# Designing a minibinder for a Roadblock/LAMTOR2 domain

The target is a Roadblock/LAMTOR2 domain-containing protein from a Candidatus Lokiarchaeota archaeon. Its binding site combines an exposed strand edge with a neighbouring helical surface. Every structure and outcome here comes from computation, so effects on binding are informed guesses rather than measurements.

The target sequence, possibly one domain of the protein, is: MSSNKSQNIPDYEKLSDILIEIKKEGKFSGVFLSYLDGRLLIKETQENYNLKDFIPMIASVLKSADGLGKTIGGRKLNKIIAQLEDISLMILRNNERNMFLTLIINEFSRVNSVLDNINIYFKKINQYC

The starting binder, 76 residues long, is: VRFRLELYLKNENGDEIVITIEARAGGGGASFVVAEVVAYADEDEGGGRPSFRAQFAKYIARLLARNARAFRRRSQ

Modelled complex:
């Protein structure tokens, strides 16, 4: 019996559990897992964010940065930290699955705790998609 | 009012640079107006390409300004 997981259908229940764990550890206002083509896969938040334009915009930024990265030593944009007037965000790219996390930061958030564990979280996510 | 965006770019060898984009809303307006974009990197490669980096920074600043309005507190 093959131990390979099906990679055709994401396990939404397991992925949601992982996002809940991230949100809880980091005390974020929201955690979103999205594809690089701009489609939202799973969200964990109690706030009504305008995701319709935000997620595709971030995907466009990440993809556009690939062009820049080719001109500066073959670099890829893996992390964005944004401090906007009313909101702070952290974007973490998962290159193995062409996905990214969006973390909505508030004054109580523990960003460094999640950053220290991000490789572990991505390994878990990669198992279920 | 300022926006600050840090873009972390890493190559296959783990060499990382940071491009920082700072944009400033124009005075007196209720909406975001991007008045100034400054971009820099902490590493120079092959003499640099300032116009490409500047064009990229302007593109990003415009996207952020558009989406920053979506994040303003307009909730009930």
């Amino acid at each position: 019996m093959s131990s390979n997981k099906s990679q055709n259908i994401p396990d939404y229940e397991k992925l949601s559990d992982i996002l809940i764990e991230i949100k809880k550890e980091g005390k974020f206002s929201g955690v979103f897992l999205s594809y690089l083509d701009g489609r939202l896969l799973i969200k964990e938040t109690q706030e009504n964010y305008n995701l319709k334009d935000f997620i595709p915009m971030i995907a466009s930024v990440l993809k556009s940065a690939d062009g820049l990265g080719k001109t500066i030593g073959g670099r890829k944009l893996n992390k964005i930290i944004a401090q906007l007037e009313d909101i702070s965000l952290m974007i973490l790219r998962n290159n193995e699955r062409n996905m990214f996390l969006t973390l909505i930061i508030n004054e109580f958030s523990r960003v460094n705790s999640v950053l220290d564990n991000i490789n572990i979280y991505f390994k878990k996510i990669n198992q279920y998609c | 009012v300022r926006f600050r965006l840090e873009l972390y770019l890493k190559n296959e060898n783990g060499d990382e640079i940071v491009i920082t984009i700072e944009a400033r809303a124009g005075g007196g307006g209720a909406s975001f107006v991007v008045a100034e974009v400054v971009a820099y990197a902490d590493e120079d490669e092959g003499g640099g390409r300032p116009s490409f980096r500047a064009q990229f920074a302007k593109y990003i600043a415009r996207l952020l300004a558009r989406n920053a309005r979506a994040f303003r507190r307009r909730s009930q």

The binder's first strand pairs with target K76 to Q83, and its helix lies along target F54 to L68. Each candidate adds mutations to the working design, the best binder so far.

## The paired strands and their loops

Is E12D/D15E/I17V predicted to harm binding? No, it looks neutral. Binder E15, on the second strand, adds a salt bridge to target R75, while the smaller V17 loses target I72. These may offset each other, and loop position 12 stays out of contact. The starting binder remains the working design.

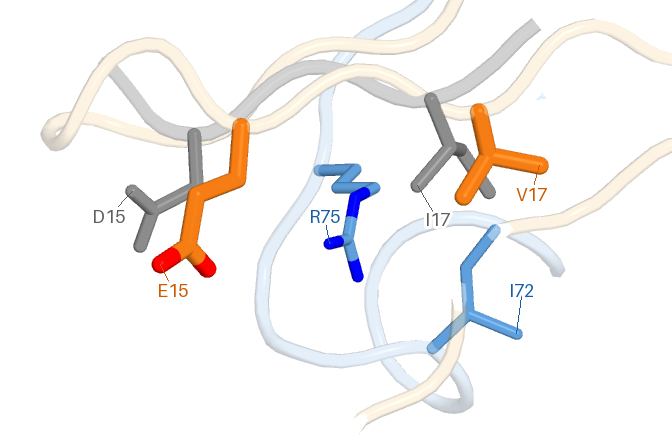
I17V and D15E near target I72 and R75, with old side chains in gray, new ones in orange and target residues in blue. Here and below, any dashes link polar atoms that lie close in one sampled model; the text counts only contacts that most of the models share.

Should we expect K10R/E16A/F32L to boost binding? No, expect little change. Binder position 10 bonds to target K76 through its backbone, which arginine does just as lysine did. Positions 16 and 32 only graze the target to begin with. None is kept.

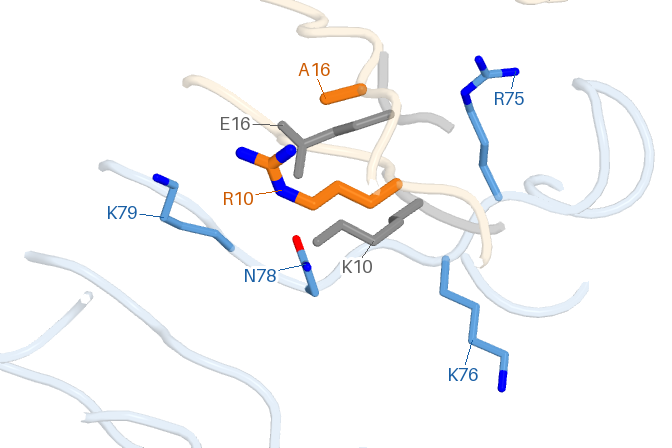
K10R and E16A beside target R75, K76, N78 and K79.

Does the binder attach better after R2K/R4K/K10Y? No, it is modelled to attach about as before. On the first strand, binder K2 gains a salt bridge to target E85, Y10 leans on target N78, and the backbone pairing persists. The extra contacts bring no evident benefit, so the working design stands.

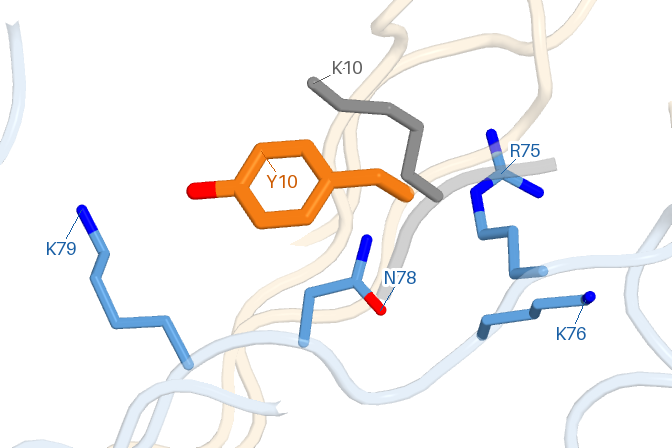
K10Y beside target R75, K76, N78 and K79.

## The helix and the patch around target F54 and L84

Does predicted binding rise after L5T/A68M/R69M? Yes, it rises. Binder helix positions 68 and 69 previously make no lasting contact. Now M68 nestles among target F54, A82, Q83, L84, I87 and L89, and M69 also meets L84. Flexible, nonpolar methionine plausibly suits this greasy patch.

On the binder's strand, T5 trades contact with target I80 for a hydrogen bond to the backbone of target I81, and R2 gains backbone bonds with target E85. The credit cannot be divided, and all three mutations enter the working design.

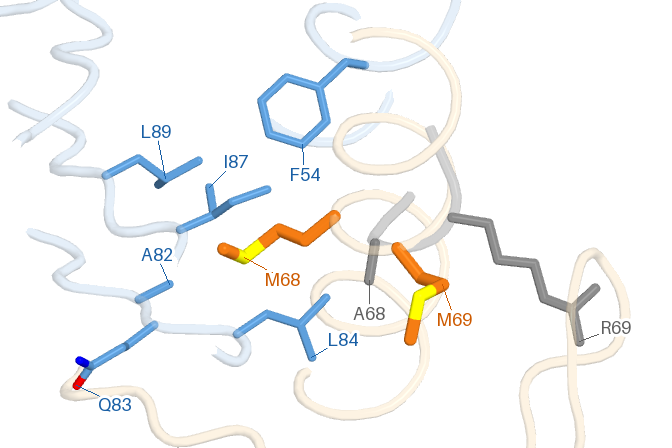
A68M and R69M against target F54, A82, Q83, L84, I87 and L89.

What is the expected effect of L63H/F71Y/R74H? Binding should diminish sharply. Binder F71 sits among target Y49, L51, F54 and I104, but tyrosine retains only L51. Binder H63 loses target M57, and H74 loses target N50. Adding polar groups to nonpolar helix contacts is a likely cost, and the candidate is dropped.

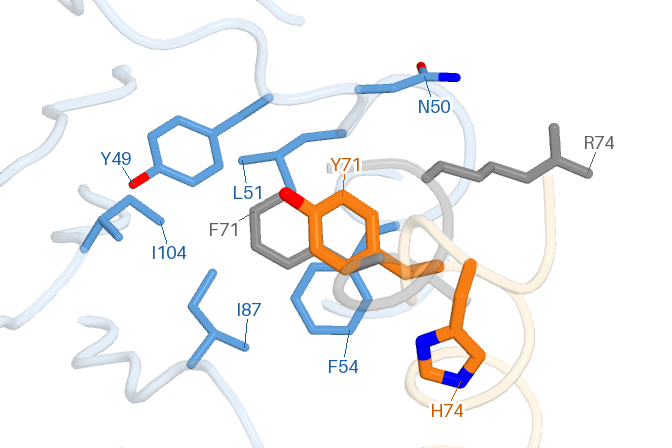
F71Y and R74H near target Y49, N50, L51, F54 and I104.

Is R2K/F3H/F71H predicted to be harmful? Yes, severely. Binder H71 gives up phenylalanine's hydrophobic contacts for a hydrogen bond to the backbone of target N50. Binder H3 keeps target L84 and bonds to target E85, but position 2 loses its own bonds there. The new polar contacts apparently cannot replace what is lost, so these mutations are discarded.

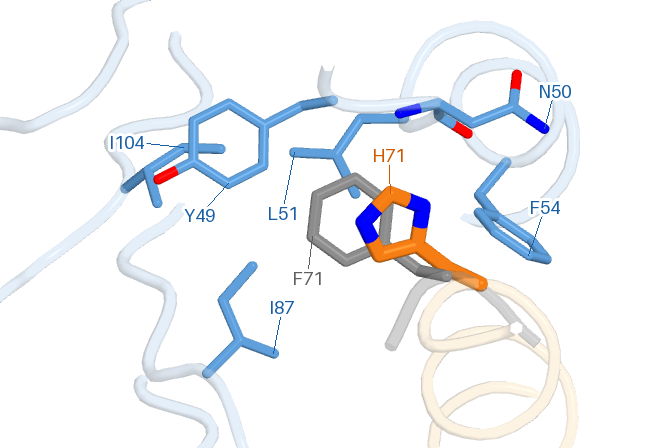
F71H near target Y49, N50, L51, F54 and I104.

Should F3L/I17F/L64G boost binding? No, expect a steep decline. The binder can no longer be placed reliably, so there are no new contacts to interpret. In the working design, binder F3 meets target L84, I17 meets target I72 and R75, and L64 meets target M57. Glycine removes that last side chain and may weaken the helix, but the cause is unresolved. Nothing is kept.

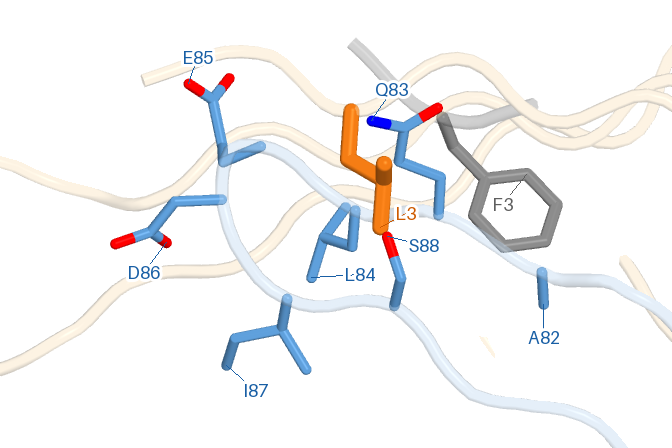
F3L, laid onto the earlier design's pose, near target Q83, L84 and E85.

Does the binder attach better after F3D/L64M/N67I? No, it is predicted to attach far less well. Binder D3 only brushes target L84, and its charge seems ill suited to a spot beside acidic target E85. In the binder's helix, M64 moves from target M57 to V61, and I67 exchanges target F54 for I58. The working design stays.

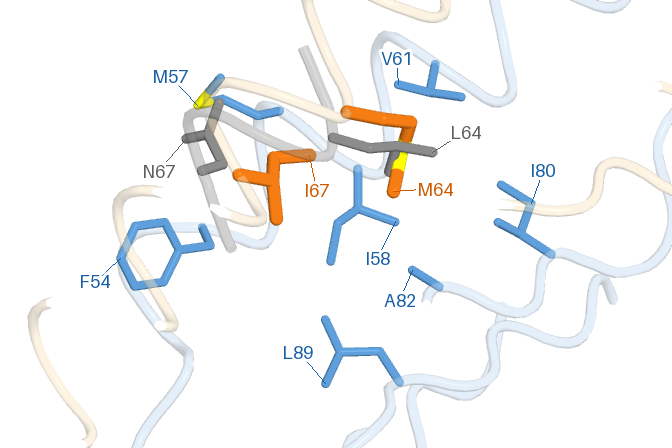
N67I and L64M near target F54, M57, I58 and V61.

Does predicted binding rise after N67I/F71L/S75L? No, it stays flat, although the binder shifts. Binder L71 now meets target F54, M57, I58 and L84, while I67 moves to target V61. In the following loop, binder L75 keeps target Y49, adds F54 and I87, and forms a backbone bond with target N50. The leucines may together cover for the lost phenylalanine, but the candidate is not adopted.

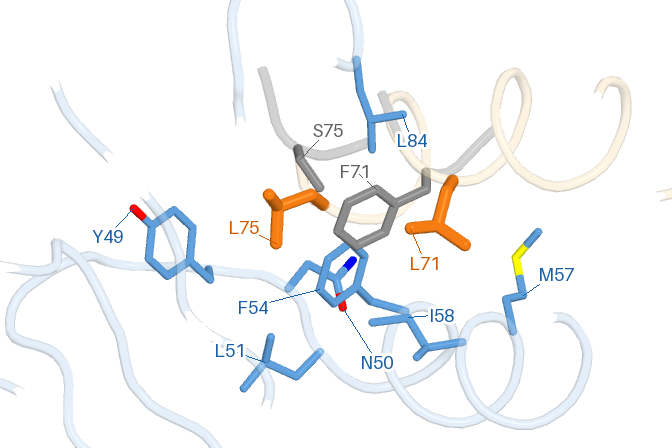
F71L and S75L near target Y49, N50, F54 and M57, with the old binder laid onto the new pose.

## Along the target's helix and strand edge

What is the expected effect of I17L/F52R/L63I? Essentially none. Binder I63 holds target M57 and V61 as leucine did, a conservative exchange. Binder L17 loses target I72, and helix residue R52 only grazes target L68, where phenylalanine rested on target T71. Those contacts seem dispensable here, and the working design is unchanged.

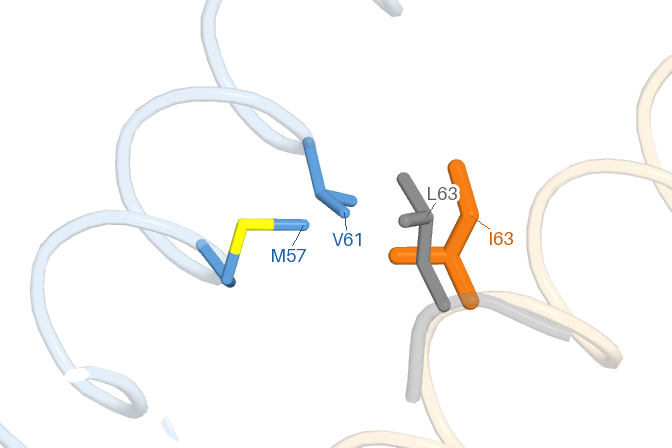
L63I against target M57 and V61.

Is R2K/F3Y/R74E predicted to harm binding? Yes, it is. Binder Y3 keeps target L84 and adds E85, but K2 loses the backbone bonds to that glutamate, and binder E74 draws away from target N50. Binder T5 also loses its bond to target I81. A loosened strand end may explain the decline, and the mutations are left behind.

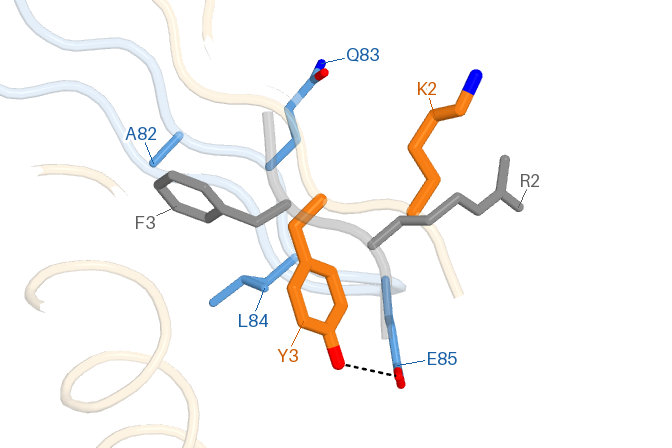
F3Y and R2K near target A82, Q83, L84 and E85.

Should we expect L9Y/K10T/G48L to boost binding? Yes, a boost is likely. Binder L9 touches only target R75, K76 and L77. Tyrosine keeps these and reaches across to target A65, L68, G69 and I72, hydrogen bonding to the backbone of A65. Its long ring and polar tip seem well suited to spanning strand and helix.

Binder T10 adds a hydrogen bond to target N78, and L48 brings a previously uninvolved loop position onto target L68 and I72. Binder N11 and D15 let go of target R75. All three mutations are carried forward, with their separate contributions unknown.

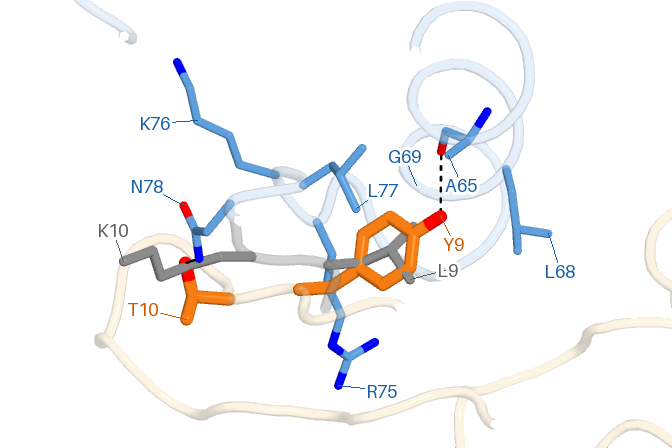
L9Y and K10T among target A65, L68, G69, R75, K76, L77 and N78.

Does the binder attach better after L7F/T10W/F56P? No, it is modelled to attach less well. Binder F7 adds target A65, but W10 can only lean on target N78, where threonine made a hydrogen bond. Binder F56 covers target S64, A65 and L68, whereas proline hardly reaches L68 and may distort the helix. Nearby binder L48 and F52 lose L68 too. The candidate is set aside.

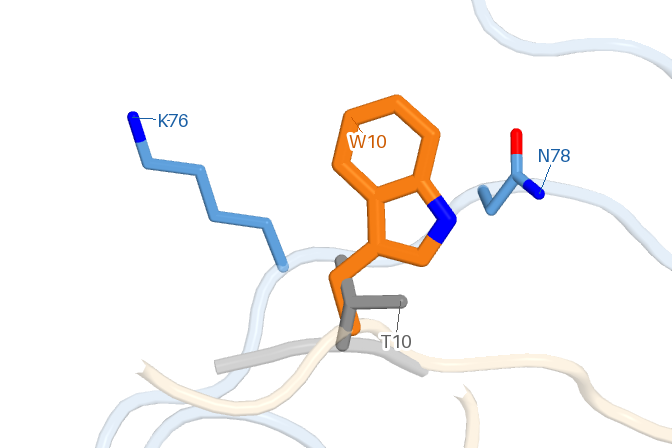
T10W beside target K76 and N78.

Does predicted binding rise after V1W/Y8E/M68L? No, it falls. Binder W1 keeps valine's partners, and E8 gains a salt bridge to target K79 but loses tyrosine's contact with target I81. The leucine at binder position 68 picks up target F54 while giving up A82, Q83 and I87. Reduced nonpolar coverage may outweigh the salt bridge, and the working design stands.

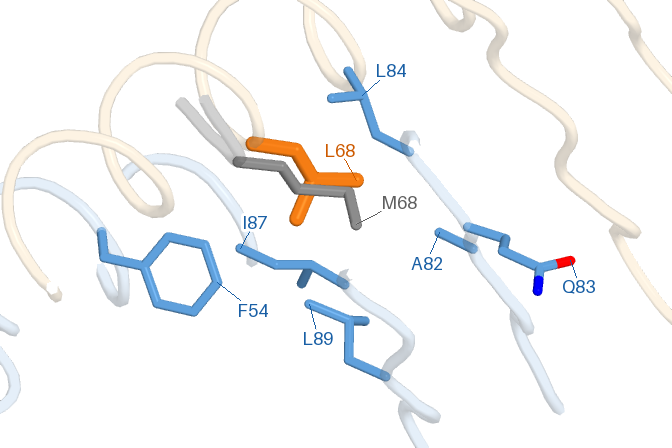
M68L among target F54, A82, Q83, L84, I87 and L89.

What is the expected effect of R4L/Y9K/I19L? Binding should weaken greatly, and no trustworthy arrangement of the complex emerges. In the working design, binder R4 pairs with target Q83 and I19 touches target L68. Lysine at position 9 is a plausible culprit, since it would put a positive charge into a largely nonpolar site beside target R75. That remains unproven, and nothing is kept.

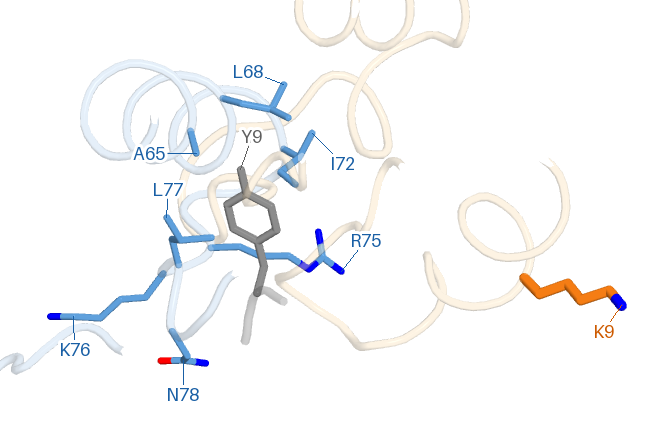
Y9K, laid onto the earlier design's pose, near target A65, L68, I72, R75 and L77.

Is R4K/I60P/L63F predicted to be harmful? Yes, strongly. Binder K4 preserves the backbone bond to target Q83, as it did in an earlier neutral candidate. Binder P60 still touches target V61, but F63 loses it, and T5 loses target I81 and A82. Proline in mid-helix or the bulkier ring may disturb the fit, so this candidate is also dropped.

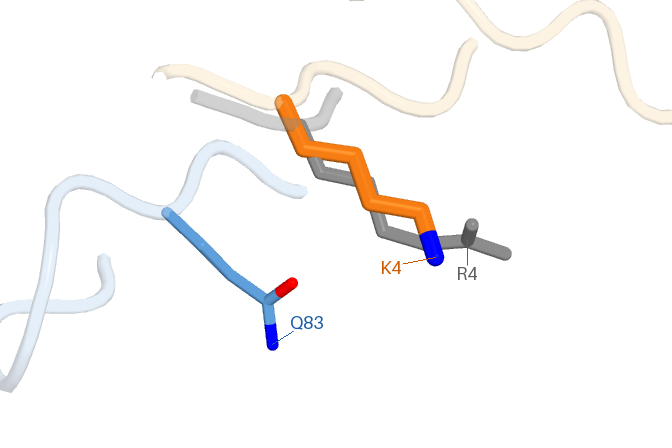
R4K beside target Q83.

## The whole interface

The best design combines L5T/A68M/R69M with L9Y/K10T/G48L. It is predicted to bind far better than the starting binder, and its interface is modelled with confidence.

Its sequence is: VRFRTELYYTNENGDEIVITIEARAGGGGASFVVAEVVAYADEDEGGLRPSFRAQFAKYIARLLARNMMAFRRRSQ

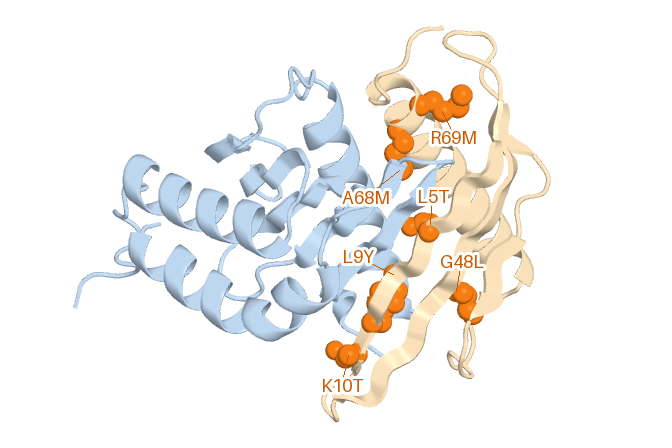
The final complex, with the target in pale blue, the binder in pale orange and side chains that differ from the start as orange spheres.

The predictions favor a binder that pairs with the target's strand edge through the backbone at binder positions 4, 6, 8 and 10. Threonines at 5 and 10 add hydrogen bonds, Y8 covers target K79 and I81, and Y9 bridges to the target's helix. Along that helix, they favor nonpolar side chains at binder positions 48, 56, 60, 63 and 64. Around target F54 and L84, they favor binder F3, M68, M69 and F71, although leucine at 71 is tolerated in a candidate that also carries N67I and S75L.

Because mutations come in groups, the warnings are inferences. The predictions argue against proline or glycine on the helix's contact face, more polar rings at 63 or 71, lysine at 9, and replacing F3. Extra salt bridges at the margins bring no clear predicted gain, while both improvements extend nonpolar contact and add hydrogen bonds along the paired strand.